# A nanobody against a STAS/SEC14 domain-containing protein

Our target is a STAS/SEC14 domain-containing protein from Planctomycetota.

Target sequence: MASLSGFRPLNVEQLLEAVEQLSPTERQAFQLRLVARQGENDGSSPDEETLIRAALARLPDAAERRLRRLIARSEQGRLTPKELTDYQSLAREAQRIDAARAEALADLARRRRQSVRAVKAAIEHEGRADDA

Starting nanobody, numbered sequentially along the chain like the target: QVKLEESGGGLVQAGGSLRLSCAASERPFFIPQMAWFRQAPGAEREFVAVIFWFGGSTYYADSVKGRFTISRDNAKVTVYLQMNNLKREDTAVYFCAVGYVGRNLGLSDDADYWGQGTQVTVSS

Backbone model:
């Protein structure tokens, strides 16, 4: 009964309620970690390639350019109400991507027994090899 | 351009507490990531804590977990750092930092804007 899982059993409904109390960013982080644990057991993972892809994730270039323009306009006090709505929506999506990338980098660092800095540098260098 | 104003630094005895504040100039708006870093004399700047605007997720450096708490006040567009059980090793200039999309302030110091810093000195 008591085990390395470390807590009292919860039924599925209780777990769903707990997950719904998480922020969107925390929910994405939870989902990433859950998938990583399942991948270790499925034999189809090492998802190292999948984690590397997530660790390199960024907004598409066009979306990043649009968001940078909206940030600049916001700082100048020039956002229209529609632009403010667009900014908030795009920033929320970007936060989800940023959080998932951070979780993937942390997971890769743990697996490789390296610092996050070392893993990030190695992955970014490999991802840019064709540009050099 | 976002301006960041830190406050709350000072001299405190070991075991004591301080609360730092960092207010962003633009109201009302949101900044996806706000973070605290610190730099002791002769050392590299190091990460302390970050809070994400949507949903309030937080991350901490191992050296401060359980002692420091980052939080925010949406109405004031202000992020706080509550520092409890302070140690001499916590002596540093503390900097507020913000990051827009694409930054990972919990993993790097590549921020979009920095404050000027506030000194925290922990004496025995």
């Amino acid at each position: 009964m008591a085990s390395l899982s470390g807590f009292r059993p919860l039924n599925v409904e209780q777990l769903l309620e707990a997950v719904e109390q998480l922020s969107p960013t925390e929910r994405q982080a939870f989902q990433l970690r859950l998938v990583a644990r399942q991948g270790e057991n499925d034999g189809s993972s090492p998802d190292e390639e999948t984690l590397i892809r997530a660790a390199l994730a960024r907004l598409p270039d066009a979306a990043e350019r649009r968001l940078r323009r909206l940030i600049a306009r916001s700082e100048q006090g020039r956002l229209t109400p529609k632009e403010l709505t667009d900014y908030q929506s795009l920033a929320r999506e970007a936060q989800r991507i940023d959080a998932a990338r951070a979780e993937a980098l942390a997971d890769l660092a743990r697996r490789r027994r390296q610092s996050v800095r070392a893993v990030k540098a190695a992955i970014e260098h490999e991802g840019r090899a064709d540009d050099a | 351009q976002v301006k960041l104003e830190e406050s709350g630094g000072g001299l405190v005895q070991a075991g004591g507490s301080l609360r730092l504040s960092c207010a962003a100039s633009e109201r009302p708006f949101f900044i996806p990531q706000m973070a605290w870093f610190r730099q002791a004399p002769g050392a590299e700047r190091e990460f302390v804590a970050v809070i994400f605007w949507f949903g309030g997720s937080t991350y901490y450096a191992d050296s401060v977990k359980g002692r420091f708490t980052i939080s925010r006040d949406n109405a004031k567009v202000t992020v706080y750092l509550q520092m409890n059980n302070l140690k001499r090793e916590d002596t540093a200039v503390y900097f507020c930092a913000v990051g827009y999309v694409g930054r990972n302030l919990g993993l790097s110091d590549d921020a979009d804007y920095w404050g000027q810093g506030t000194q925290v000195t922990v004496s025995s």

Every structure and binding outcome here comes from computation, not from experiment.

## The binder's loops, from Glu75 to Val116

The first candidate puts arginine in place of the binder's Glu26, tryptophan in place of Tyr100 and phenylalanine in place of Tyr113. Glu26 only grazes the target's Glu75, both tyrosines hydrogen-bond to it, and Tyr100 also rests against the target's Ile71. The combination is predicted to be harmful, and we keep the starting design. No reliable bound structure emerges. Losing the hydroxyls that serve Glu75 is a plausible cause, but we cannot blame any single swap.

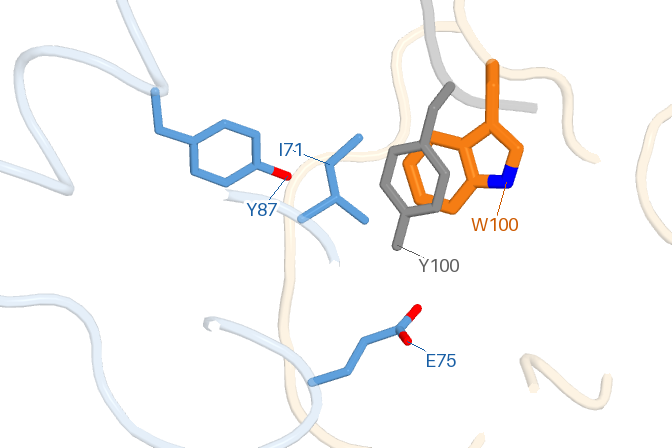
Tryptophan in place of Tyr100 near the target's Ile71, Glu75 and Tyr87, with the old side chain gray, the new one orange and target residues blue. Throughout, dashed lines are the polar contacts of just the one model drawn; only those that persist from model to model count as bonds in the text.

Next we have tryptophan in place of Ile31, proline in place of Val101 and phenylalanine in place of Leu107. Ile31 has no consistent partner, Val101 touches the target's Leu59, Leu67 and Ala94, and Leu107 touches its Ala102, Leu105 and Val116. Predicted binding is improved, and this becomes the current lead.

Pro101 now meets the target's Leu67 and Ala91, Phe107 meets Ala102 and Val116, and Trp31 has no regular contact yet. In CDR2, Phe52 gains the target's Asp98 and Ala99, and Trp53 makes a backbone hydrogen bond with Gln95. The loops may be seated better, though the swaps share the credit.

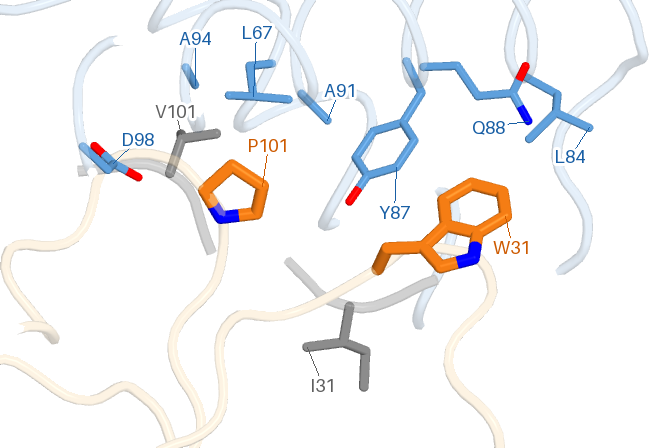
Proline in place of Val101 and tryptophan in place of Ile31, with target residues including Leu67, Tyr87 and Ala91.

What about leucine in place of Phe107, undoing just that swap? The ring lies against the target's Ala102 and Val116. The reversal is predicted to be harmless but no improvement, so phenylalanine stays. Leucine touches the target's Leu105 and Val116, suggesting that either hydrophobic side chain suits this patch and that the earlier gain owes more to the other swaps.

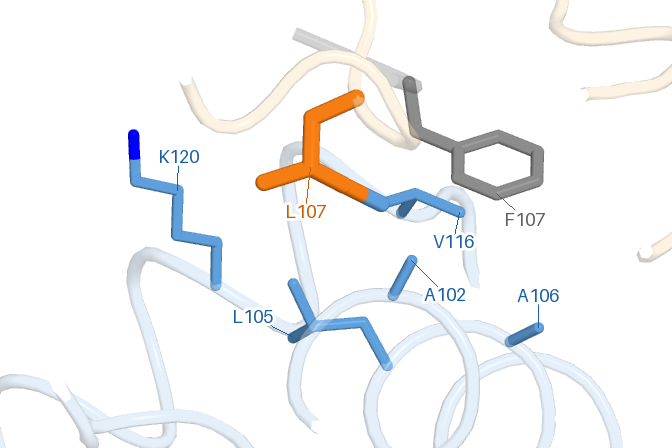
Leucine in place of Phe107, with the target's Ala102, Leu105 and Val116.

Now take isoleucine in place of Pro101, isoleucine in place of Gly102 and, again, leucine in place of Phe107. In the current lead, Pro101 touches the target's Leu67 and Ala91, Gly102 makes a backbone hydrogen bond with Asp98, and Phe107 touches Ala102 and Val116. This candidate is predicted to be severely damaging and is set aside. It has no dependable modelled complex. Since leucine alone is tolerated, suspicion falls on the isoleucines, which may crowd CDR3.

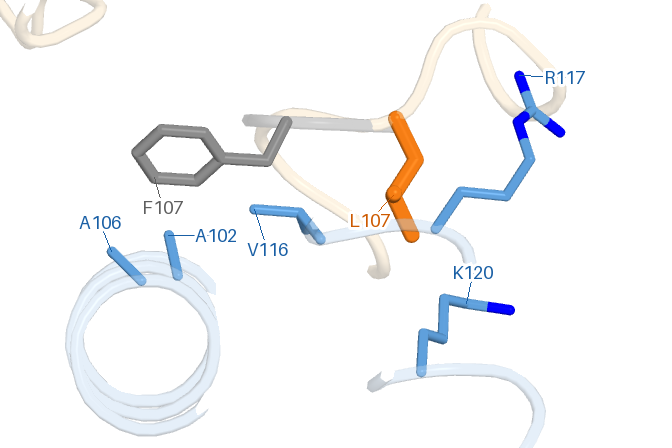
Leucine in place of Phe107, with the target's Ala102, Val116, Arg117 and Lys120.

We can separate them by taking only isoleucine in place of Pro101, beside the target's Leu67 and Ala91. Predicted binding is sharply reduced, and proline stays. Again the binder finds no convincing placement, so this swap suffices to disrupt the model, and the cost of changing Gly102 remains unknown. The starting design accommodates valine here, so isoleucine may simply be too long.

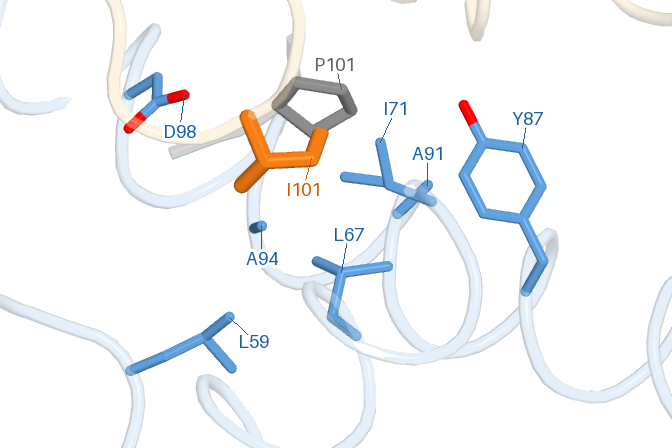
Isoleucine in place of Pro101, with target residues including Leu67, Tyr87, Ala91 and Ala94.

## CDR2 and the target's helical face

Consider glycine in place of Phe54. This binder residue covers the target's Ala91, Arg92 and Gln95, and makes a backbone hydrogen bond with Gln95. The swap is predicted to be harmful, so the ring is retained. Glycine holds no lasting contact with the target. A broad ring can bury the nonpolar stems of arginine and glutamine, and removing it probably exposes that surface and loosens the loop.

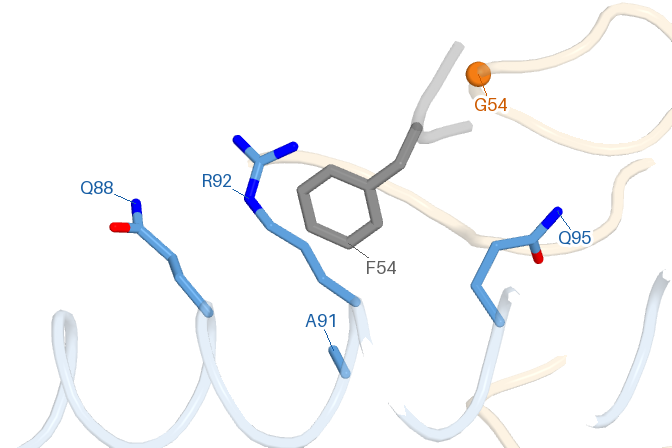
Glycine in place of Phe54, with the target's Gln88, Ala91, Arg92 and Gln95.

Further along, we try valine in place of Tyr59, which only brushes the target's Ala99 and Glu103. This is predicted to be advantageous, and valine joins the current lead. The smaller side chain settles against the target's Ala102 and Glu103. A compact, branched residue may fit closer to the helix than the long tyrosine can.

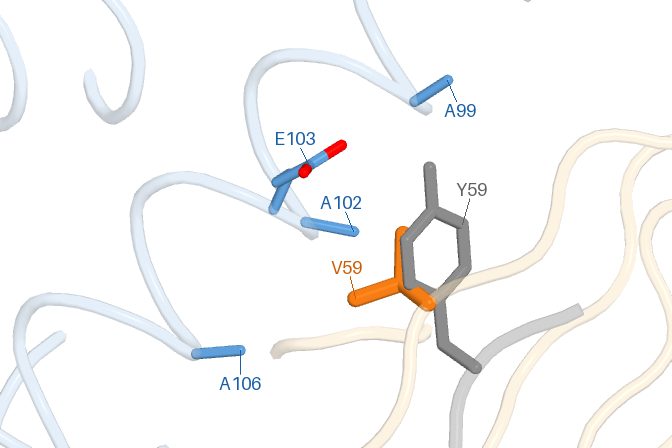
Valine in place of Tyr59, with the target's Ala99, Ala102, Glu103 and Ala106.

The next candidate has tyrosine in place of Phe52, whose ring rests on the target's Gln95, Asp98 and Ala99. The added hydroxyl is predicted to be helpful, and we carry it forward. Tyrosine keeps the same neighbors and shows no new hydrogen bond. Elsewhere, the binder's Phe107 gains a backbone hydrogen bond with the target's Lys120, while Gln33 and Gly102 lose their bonds to Asp98. These contacts do not readily explain the gain.

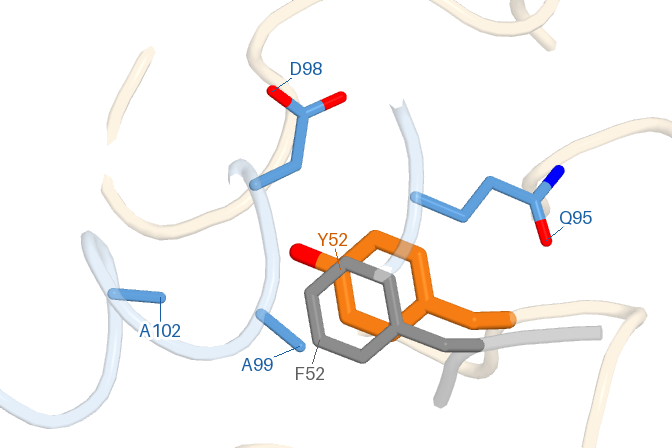
Tyrosine in place of Phe52, with the target's Gln95, Asp98, Ala99 and Ala102.

## CDR3 beside Leu105 and Ala91

Here is leucine in place of Gly106, a binder residue that hardly reaches the target's Arg101 and Ala102. Predicted binding is improved, giving us a new current lead. Leucine nestles against the target's Ala102, Leu105 and Val116, probably filling hydrophobic space that glycine leaves empty. Around it, the binder's Gln33 regains its hydrogen bond to Asp98 and CDR1 picks up the target's Leu79 and Ala91, although Glu44 loses a salt bridge with the target's Arg117.

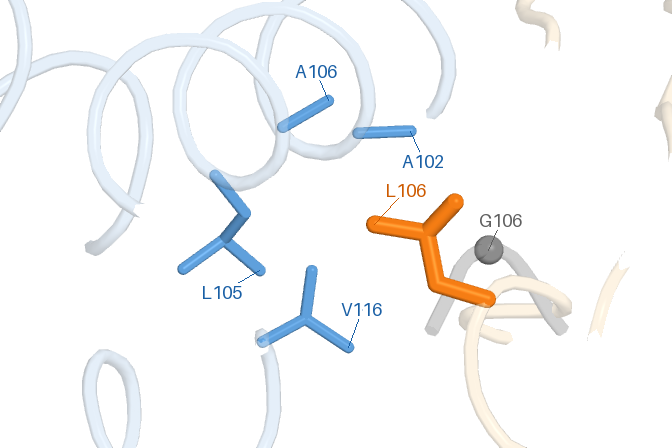
Leucine in place of Gly106, with the target's Ala102, Leu105, Ala106 and Val116.

Then comes alanine in place of Pro101, which by now touches the target's Tyr87 and Ala91. Predicted binding is essentially unchanged, and we stay with proline. Alanine keeps only Ala91, and the binder's Trp31 loses its own contact with that residue. Compactness seems to matter more here than proline's rigid ring.

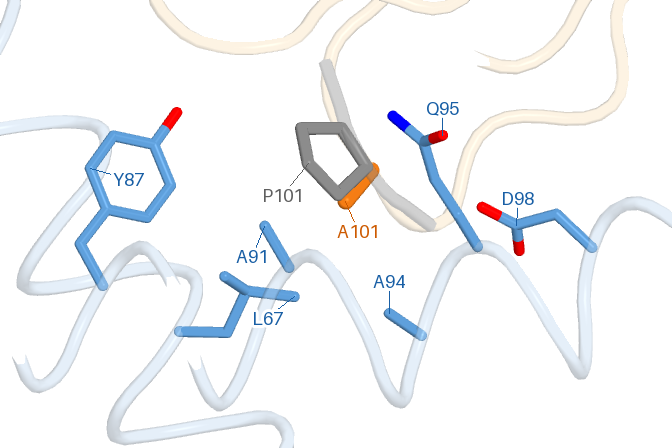
Alanine in place of Pro101, with target residues including Tyr87, Ala91 and Ala94.

## The aromatic residues around Gln88

Back in CDR2, we put methionine in place of Phe54, which now spans the target's Gln88, Ala91, Arg92 and Gln95. The swap is predicted to be damaging, and the current lead stands. Methionine keeps Arg92, Gln95 and the backbone hydrogen bond, but gives up Gln88 and Ala91. CDR1 also loses touch with the target's Leu79 and Leu84. Together with the glycine result, this suggests a need for a broad, flat surface that a flexible chain cannot supply.

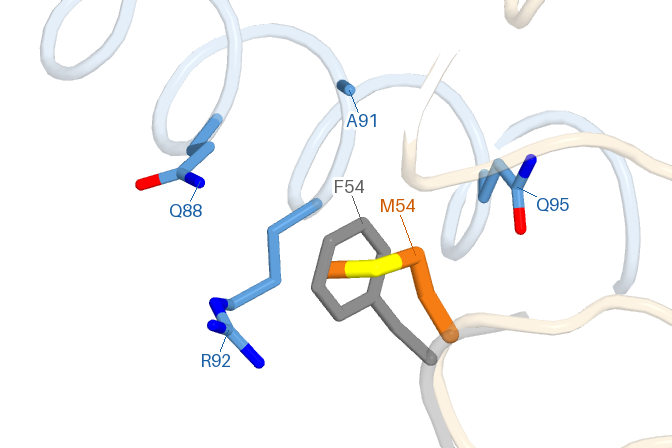
Methionine in place of Phe54, with the target's Gln88, Ala91, Arg92 and Gln95.

In CDR1, consider phenylalanine in place of Trp31. The tryptophan has by now come to lie along the target's Leu84, Tyr87, Gln88 and Ala91, with a backbone hydrogen bond to Gln95. The smaller ring is predicted to be tolerated, without a gain, so tryptophan remains. Phenylalanine preserves all those contacts, so a single ring appears to be enough.

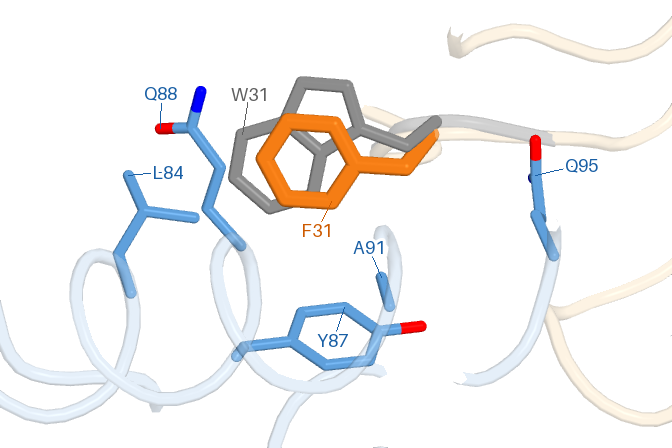
Phenylalanine in place of Trp31, with the target's Leu84, Tyr87, Gln88, Ala91 and Gln95.

## CDR3 from Tyr87 to Lys120

Now we have arginine in place of Asn104, a binder residue in only glancing contact with the target's Arg101 and Leu105. Predicted binding is greatly reduced, and asparagine is kept. The arginine presses its positive charge against the target's Arg101 and Lys120, making repulsion the likely cause. The binder's neighboring Arg103 also shifts its backbone hydrogen bond from Arg101 to Asp98, and CDR1 loses some contact.

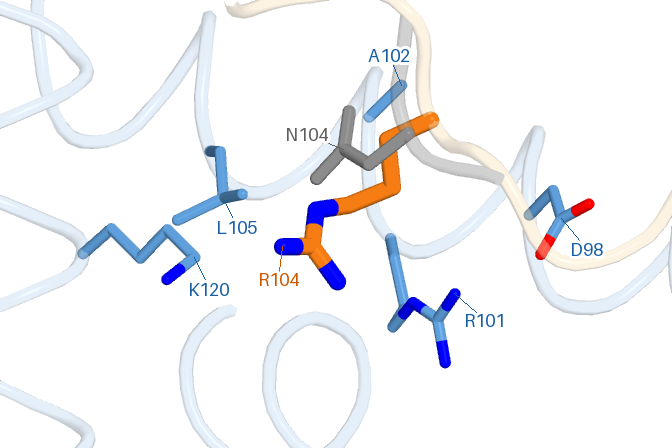
Arginine in place of Asn104, with target residues including Arg101, Leu105 and Lys120.

Another candidate carries leucine in place of Pro101, next to the target's Tyr87 and Ala91. It is predicted to be very harmful and is dropped. Leucine reaches the target's Leu67, Ala91 and Gln95, but the binder's Phe30 loses Leu79, and Trp31 loses Leu84 and Tyr87. The larger side chain may wedge CDR1 away from the target. That fits a tight site where proline, alanine and the original valine can sit, but isoleucine and leucine struggle.

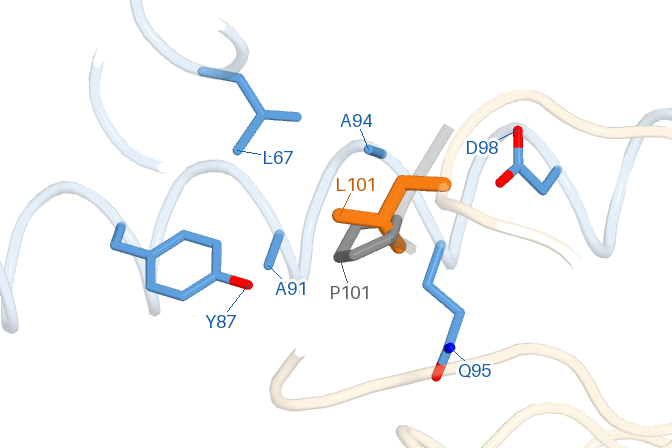
Leucine in place of Pro101, with target residues including Leu67, Tyr87, Ala91 and Gln95.

We revisit leucine in place of Phe107, now with Leu106 next door and the ring touching the target's Leu105, Val116, Arg117 and Lys120. The swap is predicted to be harmless, with no advantage, and the current lead is kept. Leucine holds on to all but Leu105, again suggesting that this position needs no aromatic ring.

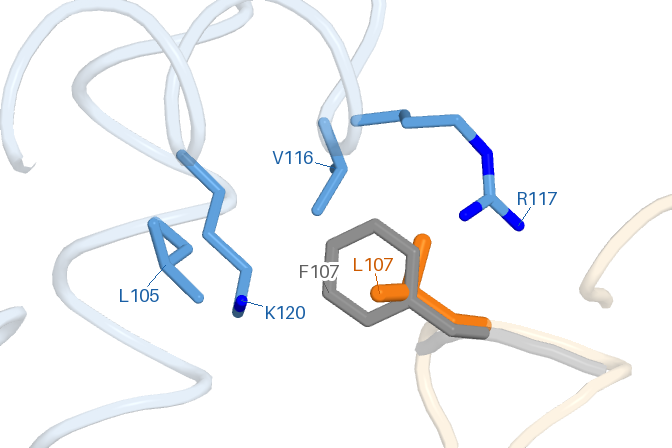
Leucine in place of Phe107, with the target's Leu105, Val116, Arg117 and Lys120.

## What this target wants

The best design overall carries Trp31, Tyr52, Val59, Pro101, Leu106 and Phe107. Its predicted binding is greatly improved over the start, and its interface is modelled with confidence.

Final sequence: QVKLEESGGGLVQAGGSLRLSCAASERPFFWPQMAWFRQAPGAEREFVAVIYWFGGSTVYADSVKGRFTISRDNAKVTVYLQMNNLKREDTAVYFCAVGYPGRNLLFSDDADYWGQGTQVTVSS

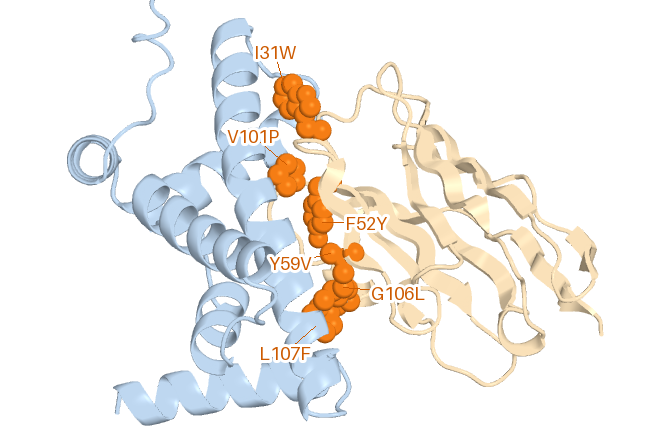
The final complex, with the target pale blue, the binder pale orange and the side chains that differ from the start as orange spheres.

The predictions favor aromatic binder residues along the target's helix from Leu84 to Ala99: tryptophan or phenylalanine at 31, tyrosine at 52 and phenylalanine at 54, with Phe30 alongside. They favor a compact residue at binder position 101, such as proline or alanine, and valine at 59. The hydrophobic patch around the target's Leu105 and Val116 is best served by leucine at 106 and either phenylalanine or leucine at 107.

Polar contacts complete the modelled interface, though their individual worth is untested. The binder's Tyr100, Tyr113 and Arg27 engage the target's Glu75, while Gln33 and the backbone of Gly102 and Arg103 bond with Asp98 and Arg101. The binder's Asp62 and Asp109 form salt bridges with the target's Arg110 and Arg117.

The predictions argue against leucine or isoleucine at binder position 101, against giving up the ring at 54, and against a positive charge at 104, beside the target's Arg101 and Lys120. More tentatively, they favor leaving both tyrosines at Glu75 in place.